Client: How does a binder grip a surface that mixes greasy side chains with acids and small polar groups? My target is a Streptomyces cation transporter, or possibly one domain of it: MALFRRKQETETGPAVVLTVEGMHCSSCGLLIDDELEEVPGVRSARTDVRSRRSTIRLEEGATVDTDALVAAVQRAGDYKARPAD

My starting binder is a 94-residue minibinder: SFNYREESQAIVDTLREAHRDPRYTLRQLKKLVSLLLRLLADAARMSPEEYQRKHRRMSALFDGFAALAEKNPGDRAKIDRLFDEFIRRMRAVL

Modelled complex:
């Protein structure tokens, strides 16, 4: 379904990648991305259920605590996140 | 390529899948309704006025469903019928 492909357009700026566990259907990514995008300093987020990764693009010059990003994922539901290896 | 009717059906299918999953709360389901409409509106290049009208109507329909569902905790058959009525009305808005 084309609607589940939220384009993370080619953007400049730093990115953070998280590994996410607990995703159980295609809608998990939409809920997780919405919470991540509520964190101050986050420009956009894209969570891929198949690869179990969330890619978070930050606003230019922003500094965002990784713990805040992990907390955002956990607010979206029964999910766990950690920095990707 | 984009097809409005097919993507509207995909929204219905996605919401039915989420409704069947006991790990989703009514709050998460309502947020999913809003996110899916926004994605459809963006893909269809919907005018802001049309988007706001549809969003308002779909939110009101969901709130009506949720209120009735909360009055019938544990009555799964009734909640499923209420959800099906919400879907029917939501389709008419789309």
């Amino acid at each position: 379904m084309a609607l589940f492909r939220r384009k993370q357009e080619t953007e400049t700026g730093p990115a953070v990648v998280l590994t996410v566990e607990g995703m159980h259907c295609s809608s998990c990514g939409l809920l997780i991305d919405d919470e991540l995008e509520e964190v101050p300093g986050v420009r956009s987020a894209r969570t891929d259920v198949r690869s179990r990764r969330s890619t978070i693009r930050l606003e230019e010059g922003a500094t965002v605590d990784t713990d805040a990003l992990v907390a955002a994922v956990q607010r979206a539901g029964d999910y766990k996140a950690r920095p990707a290896d | 390529s984009f097809n409005y009717r097919e993507e509207s059906q995909a929204i219905v299918d996605t919401l039915r899948e989420a409704h069947r999953d006991p790990r989703y709360t009514l709050r998460q389901l309502k947020k999913l309704v809003s996110l899916l409409l926004r994605l459809l509106a963006d893909a269809a290049r919907m005018s802001p006025e049309e988007y706001q009208r549809k969003h308002r109507r779909m939110s009101a329909l969901f709130d009506g469903f949720a209120a009735l569902a909360e009055k019938n905790p544990g009555d799964r058959a009734k909640i499923d019928r209420l959800f099906d009525e919400f879907i029917r009305r939501m389709r008419a808005v789309l």

Consultant: It has to cover the greasy parts without stranding polar groups away from water. The target offers Met1, Leu3 and Phe4 at its N-terminus, His24 and Cys25 in a loop, and a helix bearing Leu30, Leu31 and Asp34. All structures and binding effects here are computed, not measured. Each mutant is compared with the incumbent, the best design so far, and its mutations carry forward only if it wins.

Client: Is D21K+K31R+L35H beneficial, detrimental or neutral?

Consultant: Strongly detrimental, by prediction. In the starting binder, loop residue Asp21 hydrogen-bonds to target His24. On helix 2, Lys31 pairs with target Asp34, and Leu35 rests against target Leu31 and Asp34. The mutant has no reliable placement, so its contacts are unknown.

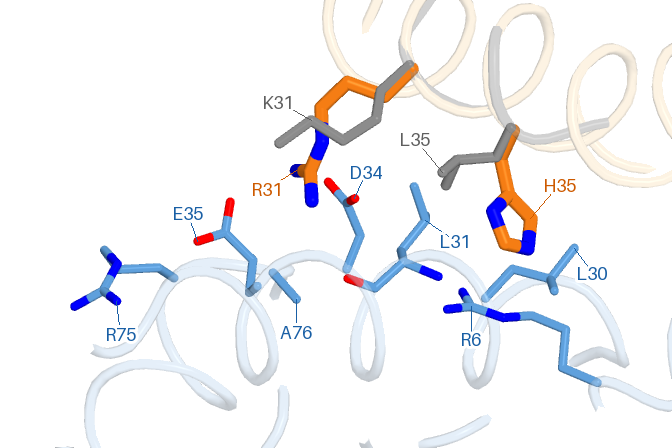
L35H and K31R overlaid on the earlier pose near target Leu31 and Asp34, with old side chains gray, new ones orange and target residues blue. Throughout, dashed lines are the polar contacts of just the one model drawn; the description keeps to bonds found in a majority of the models.

Client: What would you expect from Y24A+L35Q+L40V?

Consultant: Expect much weaker binding, with no trustworthy pose. The binder's Tyr24 lies against target His24, Cys25 and Leu31 and bonds to the Cys28 backbone, a span alanine cannot cover. Gln35 also makes a greasy contact polar, while binder Leu40 only grazes target Leu3.

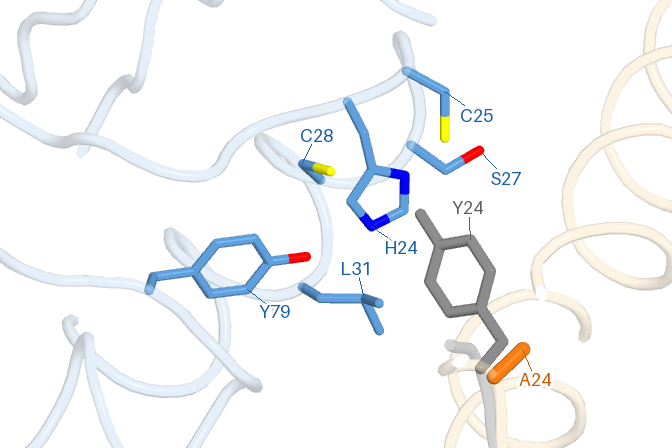
Y24A overlaid on the earlier pose, with target His24, Cys25, Cys28 and Leu31.

Client: Is A10I+D21N+L35M a neutral change?

Consultant: No, it's predicted to be detrimental, and the docking is uncertain. Isoleucine adds bulk where the binder's Ala10, on helix 1, meets target Met1. Asn21 drops a charge beside target His24, and Met35 is more flexible than leucine. Any of them could be responsible.

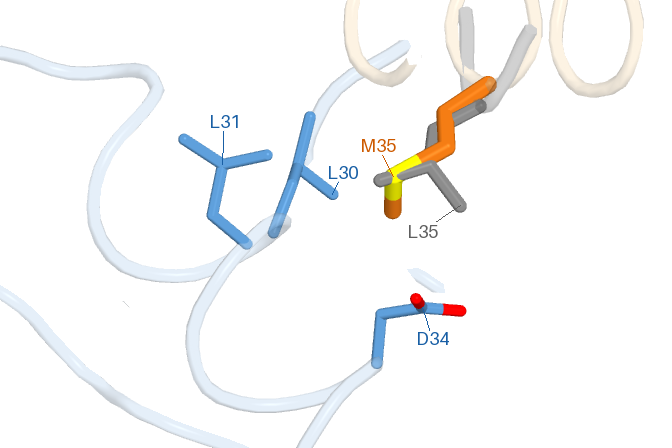
L35M beside target Leu30, Leu31 and Asp34.

Client: Does E17K+L35K+L40A make the binder less effective?

Consultant: Yes, far less in the model, which finds no convincing pose. Binder Glu17 and Leu40 only brush the target at this stage. Lys35 might pair with target Asp34, but would also bring charge beside target Leu31, a possible cost.

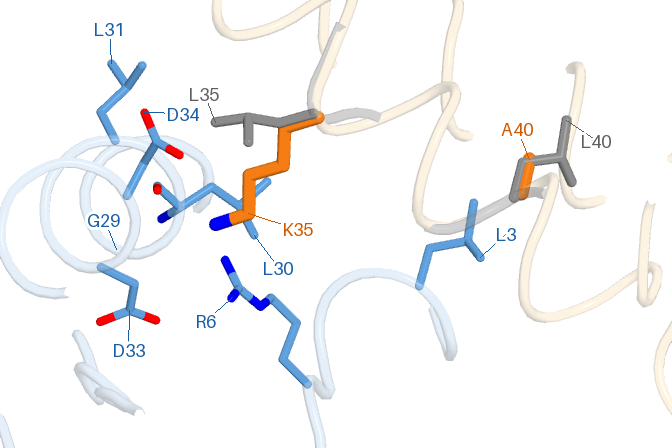
L35K and L40A overlaid on the earlier pose, with target Leu3, Leu31 and Asp34.

Client: Does D21L+R23K+Q28Y impair binding?

Consultant: Yes, predicted binding is badly impaired, and no pose is dependable. Binder Asp21 and Arg23 both touch target His24, and leucine cannot keep the aspartate's hydrogen bond. On helix 2, Gln28 bonds to the backbone of target Ala76, where a tyrosine may not fit.

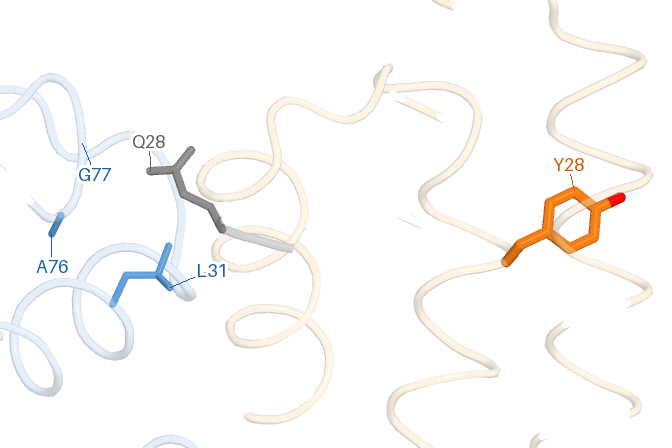
Q28Y overlaid on the earlier pose, with target Leu31, Ala76 and Gly77.

Client: How would you label E17F+L32Y+L39M?

Consultant: Strongly detrimental, as computed. The binder's Leu32 sits against target Ser27 and Leu30, and its Leu39 against target Leu3 and Arg6. Two new rings might crowd the region around target Ser27, but the pose is too uncertain to tell.

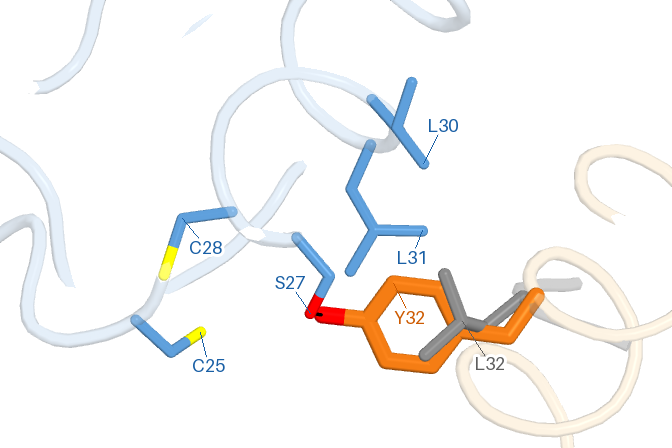
L32Y among target Ser27, Leu30 and Leu31.

Client: What should I expect from E7M?

Consultant: Stronger binding, probably, making this the incumbent. Binder Glu7 lies against target Met1 and Leu3, whereas Met7 meets Phe4. Binder Ala10 and Ile11 also gain Phe4, and Thr14 gains Met1, though Leu32 loses target Leu30. Replacing an acid with a flexible hydrophobic chain seems to help helix 1 gather around the phenyl ring.

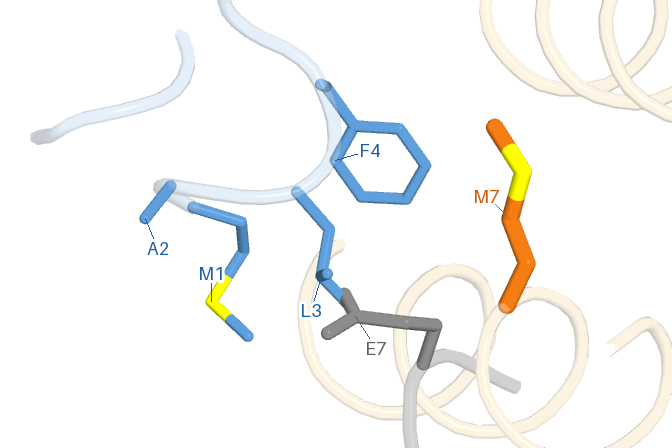
E7M beside target Met1, Leu3 and Phe4.

Client: Is A10G+E17Y+Y24H neutral?

Consultant: No, it's predicted to be very detrimental, with no credible placement. Glycine removes the binder's Ala10 methyl from target Phe4 and may loosen the helix. Tyr17 replaces a glutamate now bonded to target Ser26, and histidine offers target Leu31 less nonpolar surface than binder Tyr24 does.

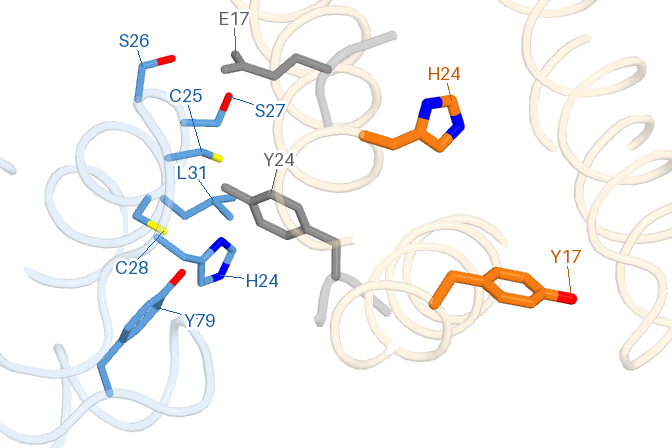
Y24H and E17Y overlaid on the earlier pose, with target His24, Cys25, Ser26 and Leu31.

Client: Does A10E+R23G+L39I make it less effective?

Consultant: No, more effective in the model, and it becomes the incumbent. Binder Glu10 keeps alanine's contact with target Phe4, adds Leu3 and bonds to the Leu3 backbone. Ile39 stays on Phe4, while Gly23 gives up target His24. Elsewhere, binder Gln28 gains a bond to target Tyr79, and Asp21 and Tyr24 lose theirs to target His24 and Cys28. Glutamate plausibly supplies both a nonpolar stem and a polar tip, though its share of the gain is unknown.

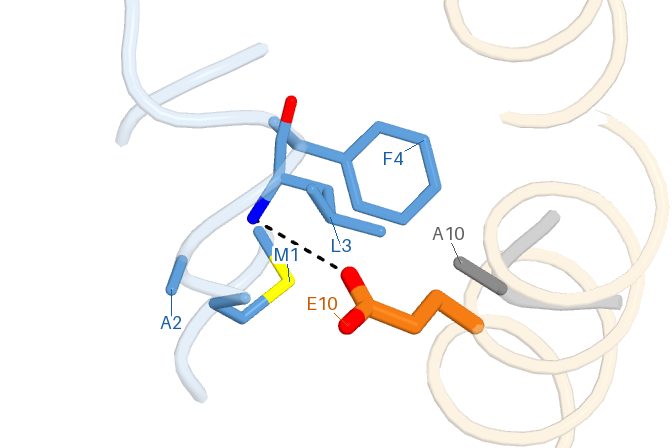
A10E beside target Met1, Leu3 and Phe4.

Client: Does M7E+L32M+I39K impair binding?

Consultant: Yes, severely, by prediction. Binder Met32 extends from target Ser27 to Leu30 and Leu31, and Lys39 touches Leu3 as well as Phe4. Glu7 bonds to the target's Leu3 backbone but leaves Phe4, as does binder Ile11. Uncovering that ring may outweigh the new contacts.

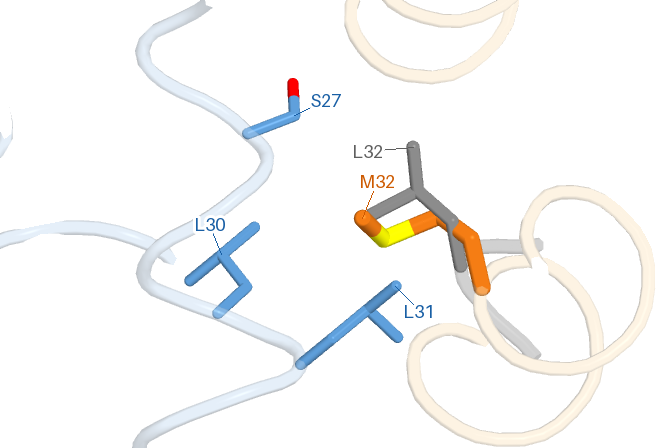
L32M beside target Ser27, Leu30 and Leu31.

Client: Which label fits E17S+Q28L+L36I?

Consultant: Strongly detrimental in the prediction, with the pose unresolved. Serine may be too short to reach target Ser26 as binder Glu17 does. Leucine cannot make Gln28's hydrogen bonds to target Ala76 and Tyr79, and Ile36 reshapes a helix 2 contact with target Phe4.

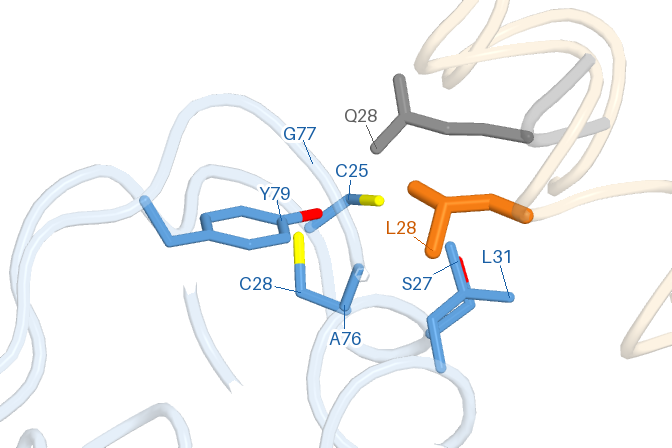
Q28L overlaid on the earlier pose, with target Leu31, Ala76 and Tyr79.

Client: What would you expect from E6V+M7R+L35I?

Consultant: Expect roughly unchanged binding, so the incumbent stays. Binder Val6 loses glutamate's contact with target Leu3, and Arg7 only skims Leu3 where methionine touches both Leu3 and Phe4. Ile35 keeps target Leu31 and Asp34 and adds Leu30. Gains may offset losses, but Met7 is evidently not indispensable.

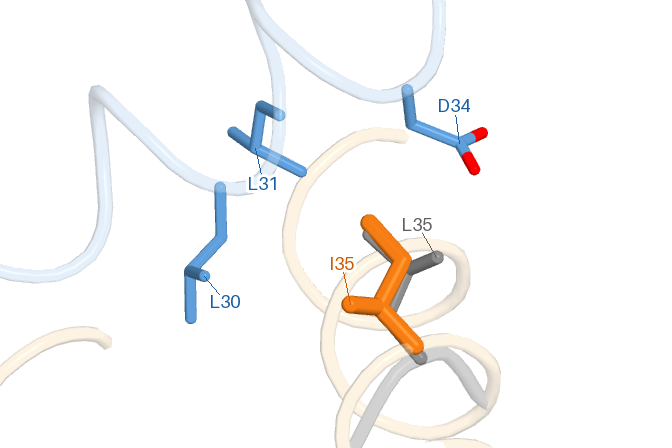
L35I beside target Leu30, Leu31 and Asp34.

Client: Is E10K+R27Y+L36A neutral?

Consultant: No, it's computed to be detrimental. Binder Lys10 loses the backbone bond and hardly reaches target Leu3 and Phe4. Ala36 leaves Phe4, and Tyr27, on helix 2, loses arginine's faint touch on target Arg75 and Ala76. The salt bridge from binder Lys31 to target Asp34 also goes, so the damage looks distributed.

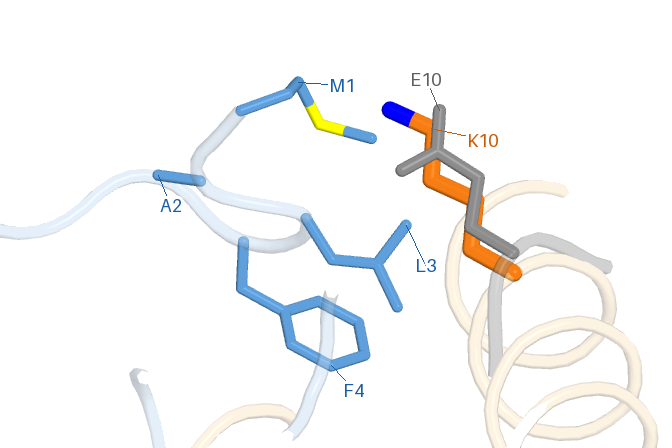
E10K beside target Leu3 and Phe4.

Client: Does E10D+L32F+L36F make it less effective?

Consultant: Yes, much less by prediction, and no pose is reliable. Aspartate is one carbon shorter than the binder's Glu10 and may miss the target's Leu3 backbone. The phenylalanines could also be too bulky where the leucines meet target Ser27 and Phe4.

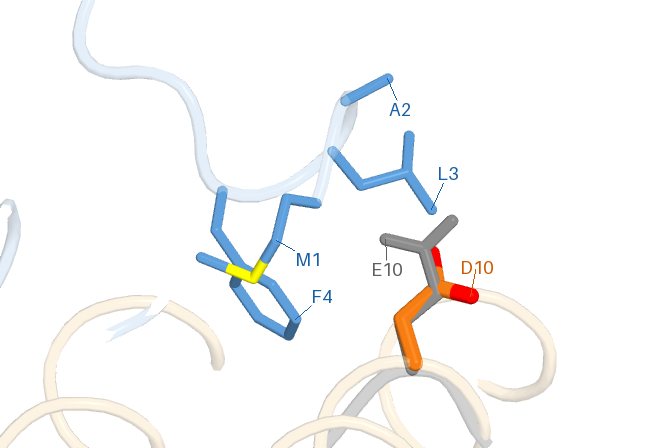
E10D overlaid on the earlier pose, with target Leu3 and Phe4.

Client: Does E6Y+Y24M+I39K impair binding?

Consultant: No, it improves predicted binding and becomes the incumbent. Binder Tyr6 keeps the contact with target Leu3, now using a ring. Met24 retains target Leu31 while giving up Cys25 and a bond to Ser27. Lys39 lies along target Phe4 and bonds to its backbone, which isoleucine's side chain cannot do. I39K also appears in an earlier losing mutant, so its company seems to matter.

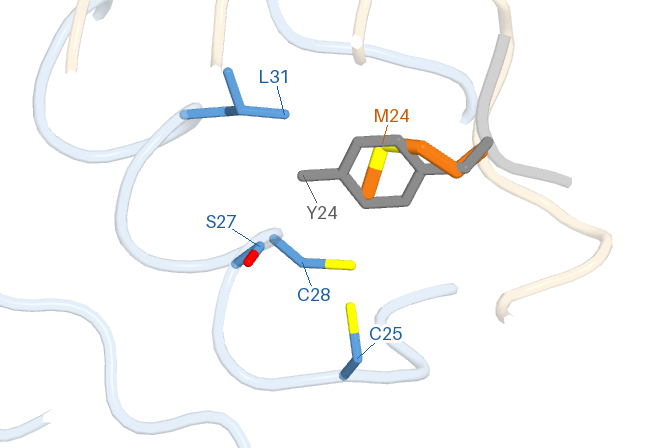
Y24M among target Cys25, Ser27, Cys28 and Leu31.

Client: Is M7E+S34D+L36R beneficial, detrimental or neutral?

Consultant: Detrimental, in the model. Binder Glu7 loses target Phe4, and Arg36 turns from Phe4 to target Leu30. The binder's position 34 makes no lasting contact either way, and its Lys31 loses a salt bridge to target Glu35. Withdrawing two hydrophobic neighbours from Phe4 is a plausible cause.

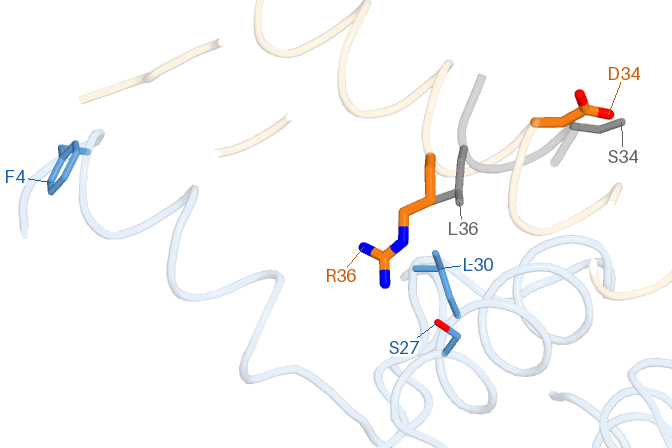
L36R and S34D with target Phe4, Ser27 and Leu30.

Client: What should I expect from Y6E+R27A+L36R?

Consultant: Much weaker binding, likely. Binder Glu6 loses target Leu3, Ala27 loses arginine's bond to the target's Arg75 backbone, and Arg36 trades Phe4 for a salt bridge with target Asp34. The binder shifts, pulling its Glu17 off target Ser26 and its Met24 off target Leu31. New polar contacts apparently fail to compensate.

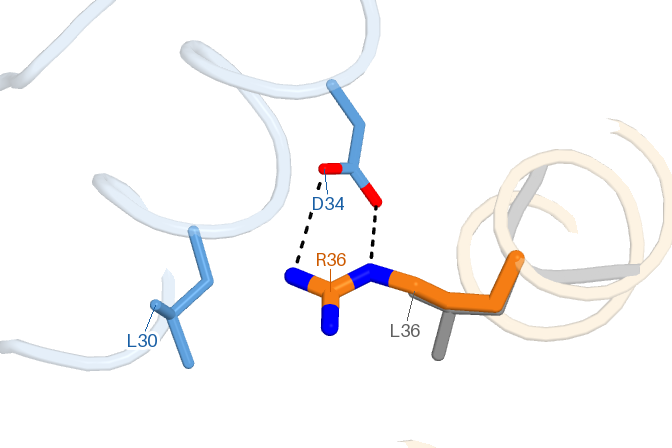
L36R near target Leu30 and Asp34, with the old binder overlaid on the new pose.

Client: Is Q28E+F65Y+R89K neutral?

Consultant: No, it's predicted to be highly detrimental. Binder positions 65 and 89, on helices 3 and 4, have no steady hold on the target. Glu28 keeps target Leu31 and Tyr79 but swaps the Ala76 backbone bond for one to target His24. Unlike glutamine, a carboxylate cannot donate a hydrogen bond to a carbonyl. That may matter, though effects on the binder's fold remain possible.

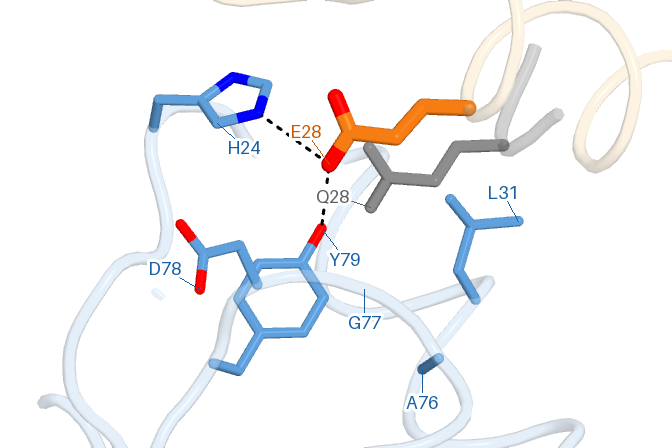
Q28E among target His24, Leu31, Ala76 and Tyr79.

Client: Does T14D+D21K+R27W make it less effective?

Consultant: Yes, far less, as modelled. Binder Asp14 leaves target Met1 to bond with Ser27, and Lys21 moves from target Cys25 to His24. Trp27 loses the bond to the target's Arg75 backbone, and binder Gln28 lets go of target Leu31 and Tyr79. These losses probably outweigh the replacements.

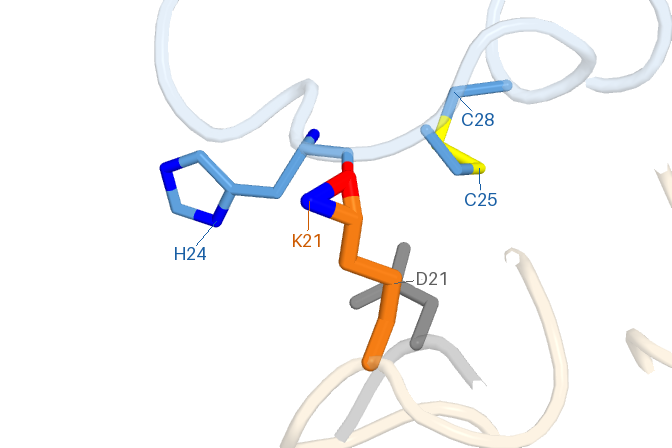
D21K beside target His24, Cys25 and Cys28.

Client: Which design comes out best overall?

Consultant: The one carrying E6Y+E7M+A10E+R23G+Y24M+L39K, with a confidently modelled interface and far better predicted binding than the start: SFNYRYMSQEIVDTLREAHRDPGMTLRQLKKLVSLLLRKLADAARMSPEEYQRKHRRMSALFDGFAALAEKNPGDRAKIDRLFDEFIRRMRAVL

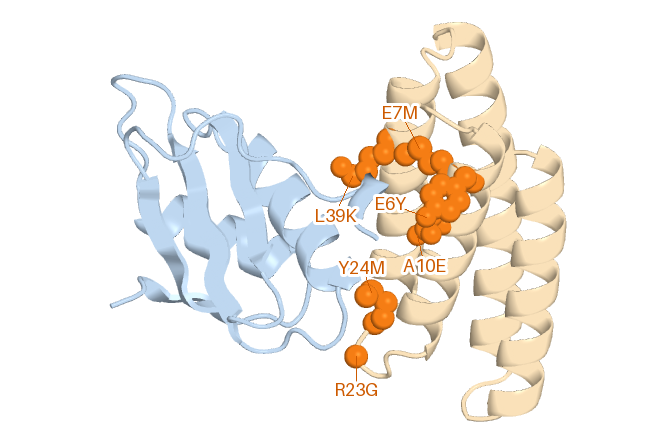
The final complex, with the target pale blue, the binder pale orange and side chains that differ from the start as orange spheres.

Client: So what does this target want from a binder?

Consultant: The predictions favor nonpolar cover for the target's N-terminus. Binder Met7, Ile11 and Leu36 surround Phe4, Tyr6 meets Leu3, and Thr14 meets Met1. Long charged residues fit when their stems lie on Phe4 and their tips reach backbone, as Glu10 does at Met1 and Lys39 at Phe4.

Along the target's Leu30 and Leu31, they favor flexible or aliphatic side chains: binder Met24, Leu32 and Leu35, with isoleucine apparently tolerated at 35. Around these, binder Lys31 pairs with target Asp34 and Glu35, Gln28 bonds to Ala76 and Tyr79, Arg27 to the Arg75 backbone, and Glu17 to Ser26, while Asp21 touches Cys25.

They disfavor returning to glutamate at binder position 7, replacing Leu36 or Gln28, putting polar residues at 35 and adding rings at 32. Only E7M appears alone, so the other preferences are inferences from combined mutations.